Scientist: What surface does the binder cover on this target, a nuclear transport factor 2 family protein from Pseudomonadaceae?

Colleague: A largely hydrophobic patch where helices meet strands, edged by loops and polar side chains. The structures and binding outcomes here are all computed, and none is measured.

Scientist: The target sequence is MASDTDGDYNNGSTLLPEQHMDTLLQHQQINDLLIRYGCALDERDWTGLGQVFTEQARVDYGSLGIFEGRDAVVAVAREFIESCGATQHLIGNVRIETDADNPDSARTRCYVQATHASRQPDQSGLMTLWGEYRDQLVRQGDGWAITARSLVIQHIHGDIGVALKGAGH

The starting binder is MSLKELFNELEALYEEASEKYPLSENLVRSYKELKEKFRDLEENGSDDPEEKRALKKQVRIMRMFLENEIKEGEIEEEEEEEEE

The predicted pose of the binder on its target:
């Protein structure tokens, strides 16, 4: 059972070349997942938003509450976004942590910058949130899904009325 | 958590923060409007679940903004102490 490739290691790790390529491909899939989250919100694609999360996902939005289950997570996001006018969610600074011994899970951090316009056409208010998402991901089908998320708000600037007046409907 | 419990927590945080930090005019006005809505609901004895649900959301959102201004105030205190 001798192997001619016993000394063929990358950078001193135990990863084989094909395992290294698999890691790079999953990083690209994870980046795409996080971007789709932001796009689904801005496009108001609630089915697509749900597909980002596992059925049993748990999302902790701090003061806004903890939401358990895909339907609750989509419902709270939908209610907030539909109370606004145009929105833009920019996702960036993605950091991915994986474990070769647990290849079906990953942890991520990313920044979000989310700008919300007033729903009222005669009002020019804007409200921007800067935050960091901290996510636990699992493989689901041929891709990935979020099974746990927390939001750390770094800063909010703008018209409180954009958020509050919509929430009162 | 009940609407009353949520509002009581917000009110306590607001009162402490208003003694320590200069809260923005927008936040102060919005808080006072929310407080009036809460008092009106209590005085009229409304049992409309949608009205209570909507008010709970407003309380939670207000707390988010209040916590943001508290954080801004804490950062400004640290900067002033370093200059002295």
């Amino acid at each position: 059972m001798a192997s001619d490739t016993d000394g063929d290691y990358n950078n001193g790790s135990t990863l084989l070349p094909e395992q290294h390529m698999d890691t790079l491909l999953q990083h690209q899939q994870i980046n795409d997942l996080l971007i789709r989250y932001g796009c689904a919100l801005d496009e108001r694609d609630w089915t697509g938003l749900g597909q980002v999360f596992t059925e049993q996902a748990r999302v902790d939005y701090g003061s806004l509450g903890i939401f358990e289950g895909r339907d609750a997570v989509v419902a709270v996001a939908r209610e907030f976004i539909e109370s606004c006018g145009a929105t833009q969610h920019l996702i960036g600074n993605v950091r991915i942590e994986t474990d070769a011994d647990n290849p079906d899970s990953a942890r991520t951090r990313c920044y979000v910058q989310a700008t919300h316009a007033s729903r009222q056409p005669d009002q020019s208010g804007l409200m921007t949130l800067w935050g960091e998402y901290r996510d636990q991901l699992v493989r689901q089908g041929d891709g990935w899904a979020i099974t746990a998320r927390s939001l750390v708000i770094q800063h909010i600037h703008g018209d409180i009325g954009v958020a509050l007046k919509g929430a009162g409907h | 958590m009940s609407l009353k419990e949520l509002f009581n927590e917000l009110e306590a945080l607001y009162e402490e923060a208003s003694e320590k930090y200069p809260l923005s005019e927008n936040l102060v006005r919005s808080y006072k409007e929310l407080k009036e809505k809460f008092r009106d609901l209590e005085e009229n004895g409304s049992d409309d679940p949608e009205e209570k649900r909507a008010l709970k959301k407003q309380v939670r959102i207000m707390r988010m903004f209040l916590e943001n201004e508290i954080k801004e105030g804490e950062i400004e205190e640290e900067e002033e102490e370093e200059e002295e």

How do they fit together?

Colleague: The binder's third helix lays I61, M64 and F65 against target residues including F80, I156 and L164, while its second helix reaches target I160. Each mutant is compared with the parent, meaning the best design so far.

Scientist: What happens with Q58L and N68H, both in the binder's third helix?

Colleague: Computed binding goes down, so the parent stays. Leucine keeps the glutamine's contact with target L164 but loses A167. Histidine, like asparagine, lies against target H155 and I156 and hydrogen-bonds to the I156 backbone. Binder M64 loses target I156, perhaps because the bulkier ring disturbs the fit nearby, but either replacement could be responsible.

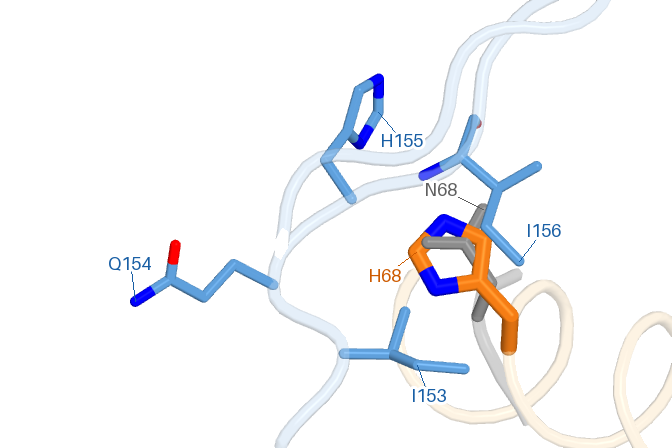
Binder N68H beside target I153, Q154, H155 and I156, with the old side chain gray, the new one orange and target residues blue. Only one of the repeated predictions is pictured each time, with dashes for its possible hydrogen bonds; the text goes by what most predictions agree on, which may be fewer bonds.

Scientist: And R53K with R60G, in the same helix?

Colleague: Predicted binding is essentially unchanged, and neither is kept. Binder R53 only grazes target E79, and lysine finds no lasting partner. Glycine gives up the arginine's contact with target L64, while its backbone hydrogen-bonds to target S63. That exchange may roughly balance.

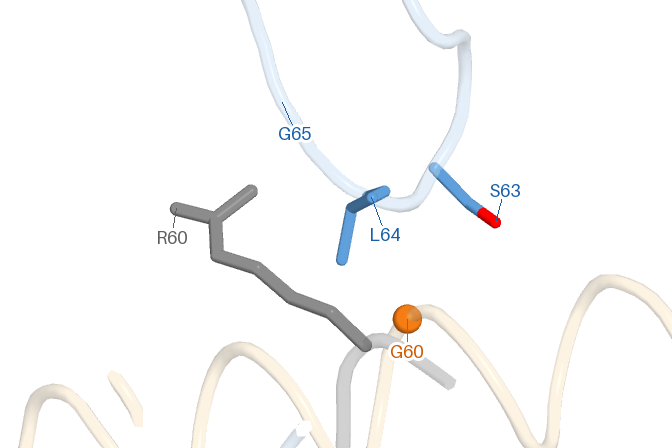
Binder R60G near target S63, L64 and G65.

Scientist: What about R60Q?

Colleague: It scores level with the parent, which stays. Glutamine still rests against target L64 and also makes the backbone hydrogen bond to S63. The arginine's positive charge seems dispensable, and the extra bond brings no evident benefit.

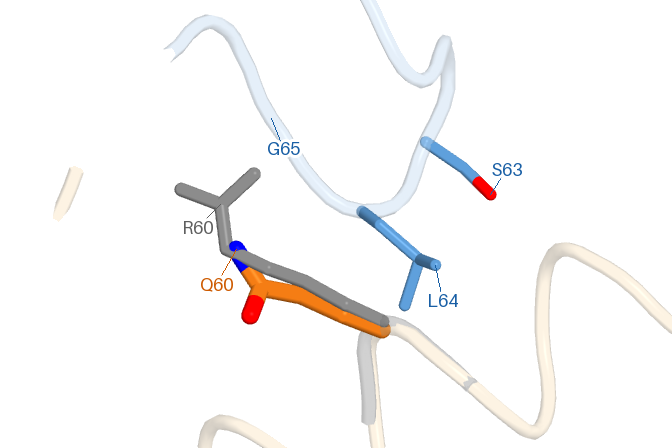
Binder R60Q with target S63, L64 and G65.

Scientist: How does K71H fare, farther along that helix?

Colleague: Computed binding holds steady, and lysine is retained. It hydrogen-bonds to the backbone of target I153 and Q154, whereas the shorter histidine just brushes Q154. Those bonds may be worth little, or a new one from binder N26 to the target G158 backbone may compensate.

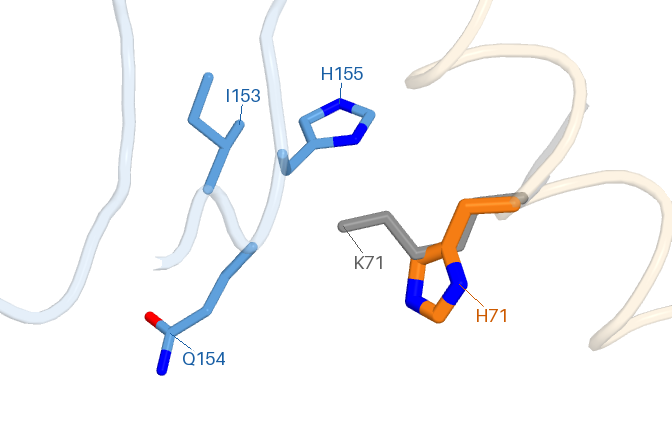
Binder K71H beside target I153, Q154 and H155.

Scientist: What does S30Y do in the second helix?

Colleague: This mutant is predicted to bind better and becomes the parent. Serine hardly reaches target I160 and L164, but tyrosine lies across both, along with G161 and K165. The large ring probably helps by covering hydrophobic surface on the target helix, where glycine leaves room for a close approach. Binder N26 also gains a hydrogen bond to target D159.

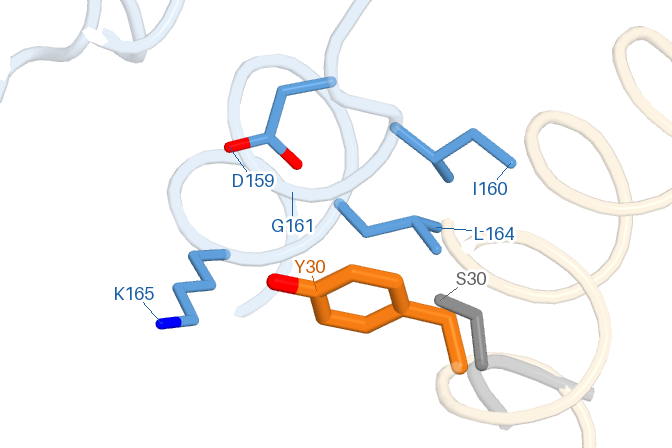
Binder S30Y with target D159, I160, G161, L164 and K165.

Scientist: With Y30 in place, what about A54K in the third helix?

Colleague: It scores about the same, so the parent is unchanged. Alanine touches target G168, while the longer lysine reaches H169 and hydrogen-bonds to its backbone. H169 ends the target chain and may be too mobile to offer a firm hold.

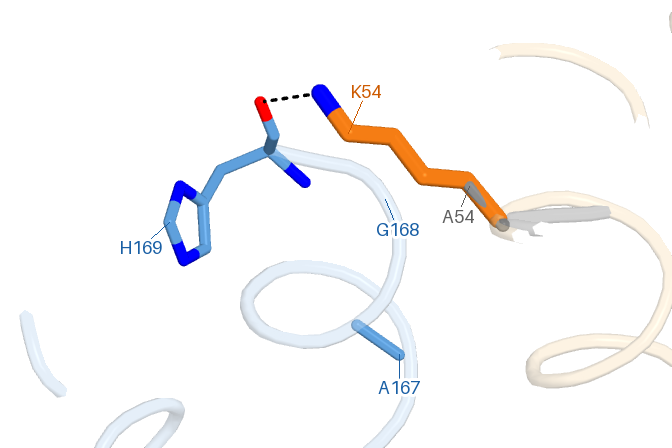
Binder A54K near target A167, G168 and H169.

Scientist: And Q58E together with R60G?

Colleague: Predicted binding hardly moves, and both are set aside. In this parent, binder Q58 hydrogen-bonds to the target L164 backbone and touches L164, A167 and G168. Glutamate lacks the amide's hydrogen donor and keeps only the side-chain contact with L164. Glycine again trades target L64 for a backbone bond to S63. The pair tolerates these losses, though opposing effects could be hidden.

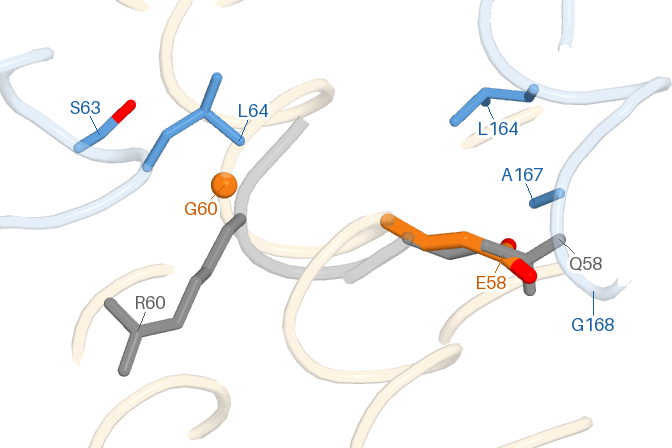
Binder Q58E and R60G with target S63, L64, L164, A167 and G168.

Scientist: What comes of S18A, in the first helix?

Colleague: The model finds it about as likely to bind, and serine stays. Neither side chain makes lasting contact with the target. Alanine generally suits helices, but any such benefit does not show here.

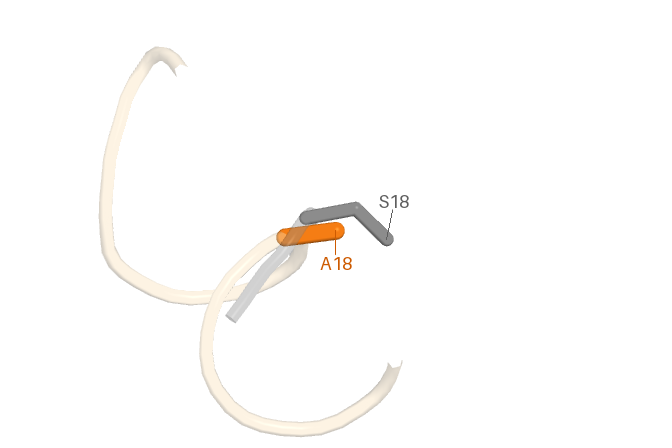
Binder S18A, with no target residue close enough to be drawn.

Scientist: How about N26Q, in the second helix?

Colleague: Computed binding stays level, so it is not adopted. Asparagine hydrogen-bonds to target D159 and the I160 backbone. Glutamine, one carbon longer, swaps D159 for the G158 backbone while keeping the bond and the close contact with I160. Either amide seems to suit this turn into the target helix.

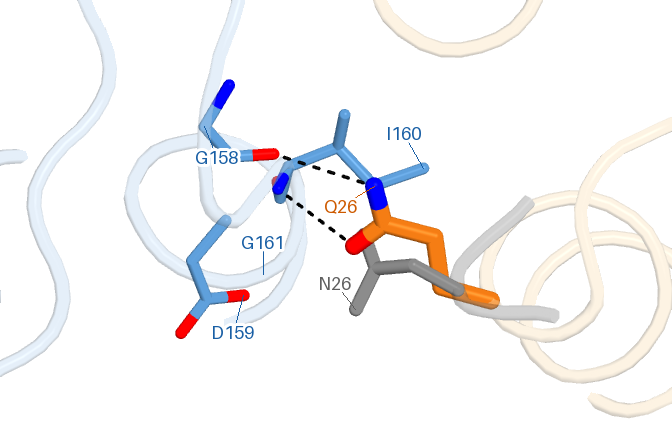
Binder N26Q beside target G158, D159, I160 and G161.

Scientist: What does R60G do alone?

Colleague: Predicted binding is again unchanged, and arginine remains. Its contact with target L64 gives way to the backbone bond with S63, and binder K57 now touches target L64. With a neighbor able to cover that leucine, position 60 appears to need no particular side chain.

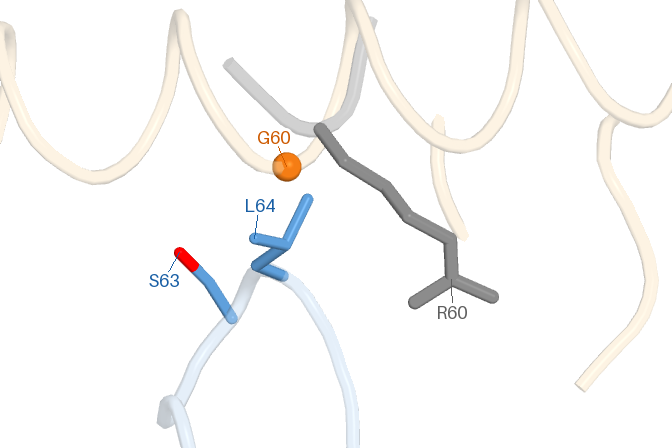
Binder R60G with target S63 and L64.

Scientist: And R63A with N68D, both in the third helix?

Colleague: That mutant scores below the parent and is dropped. Alanine loses most of the arginine's contact with target S63. Aspartate keeps the asparagine's contact and backbone bond with target I156 and adds a hydrogen bond to H155, so the contacts give no clear explanation. A charge beside hydrophobic I156 may be costly, but R63A could also be the cause.

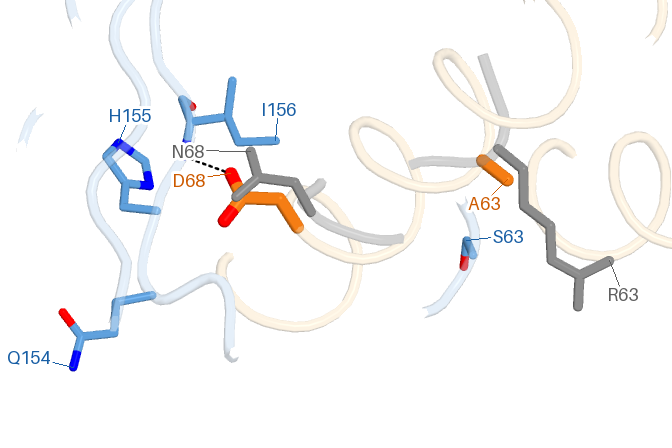
Binder N68D and R63A with target S63, Q154, H155 and I156.

Scientist: What about A54K combined with K71R?

Colleague: Computed binding goes up, and both pass into the new parent. Binder K54 again leaves target G168 for H169 and its backbone. Arginine at 71 lies against target I153, replacing the lysine's hydrogen bond to that residue's backbone, and binder M62 gains contact with target L164. Since A54K alone changes little, the gain may come from arginine's broader side chain covering I153, or from the combination. No mutant tests K71R alone.

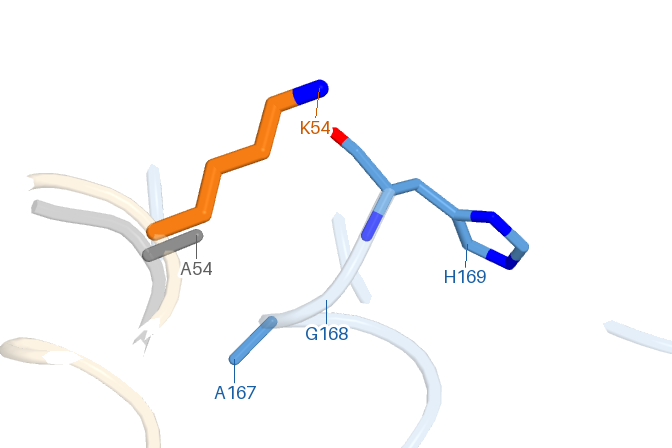
Binder A54K beside target A167, G168 and H169.

Scientist: How do K37S in the second helix and M62I in the third compare?

Colleague: They score on a par with the parent, and neither is carried forward. Binder K37 only skims target G168, and serine has no stable contact. Isoleucine meets target L164 as methionine does, plausibly because both are hydrophobic. Binder Q58 loses its bond to the L164 backbone and its contacts with target A167 and G168, at no apparent net cost.

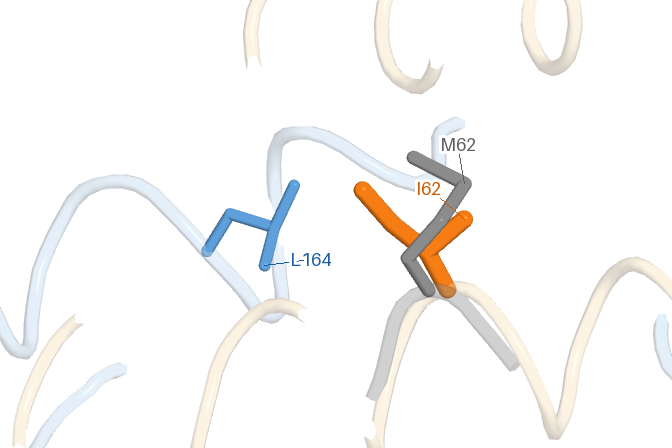
Binder M62I next to target L164.

Scientist: And Q58E by itself?

Colleague: Predicted binding is about the same, so glutamine stays. Glutamate again touches target L164 but loses the backbone bond, A167 and G168, and binder M62 slips off L164. This suggests that the glutamine's extra contacts contribute little.

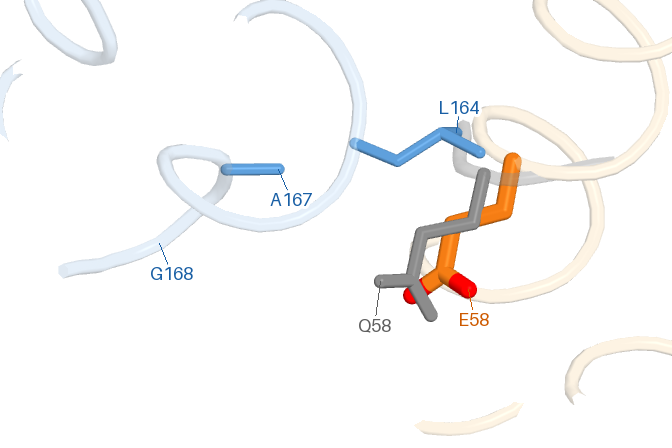
Binder Q58E with target L164, A167 and G168.

Scientist: What happens with M62E and E67L, in the third helix?

Colleague: The mutant is predicted to bind far worse, and the parent stands. Methionine rests against target L164, whereas glutamate scarcely reaches L164 or I160. At binder position 67, both glutamate and leucine only brush target S63. Binder N26 and L27 also lose their hold on target I160. A charge facing this hydrophobic patch may dislodge the second helix, which would fit the tolerance for isoleucine at 62. Still, E67L may share the blame.

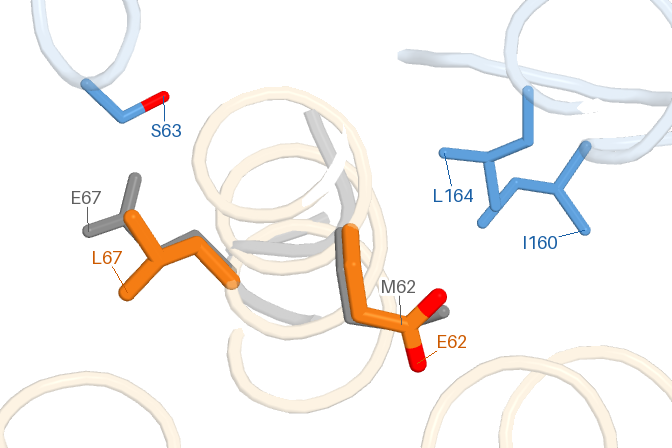
Binder M62E and E67L with target S63, I160 and L164.

Scientist: Which design comes out best overall?

Colleague: The one carrying S30Y, A54K and K71R. It is predicted to bind better than the start, and its interface is modelled with confidence. Its sequence is MSLKELFNELEALYEEASEKYPLSENLVRYYKELKEKFRDLEENGSDDPEEKRKLKKQVRIMRMFLENEIREGEIEEEEEEEEE

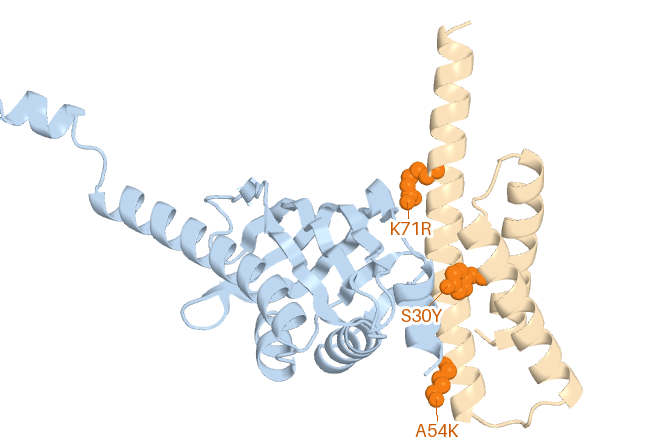
The whole final complex, with the target pale blue, the binder pale orange and the side chains that differ from the start as orange spheres.

Scientist: So what does this target want from a binder?

Colleague: The predictions favor broad hydrophobic coverage. The clearest gain is a large aromatic at binder position 30, across target I160, G161, L164 and K165. Binder L27, I61, M64 and F65 complete the modelled core, reaching target L64, F80, M127, I153, I156, I160 and L164, though their importance is inferred from contacts alone. Binder position 62 takes methionine or isoleucine beside target L164.

Around that core, the predictions favor K54 and R71 together, and accept either amide at binder position 26. Binder R53 and K57 form salt bridges with target E79, and binder E72 hydrogen-bonds to target H155. Binder positions 18, 58 and 60 tolerate the single replacements tried, and extra hydrogen bonds alone are a poor guide to computed binding.

The combinations to avoid are Q58L with N68H, R63A with N68D and, above all, M62E with E67L. No mutant separates those pairs, but the cautious reading of the predictions is to keep binder N68 against target I156 and keep position 62 hydrophobic.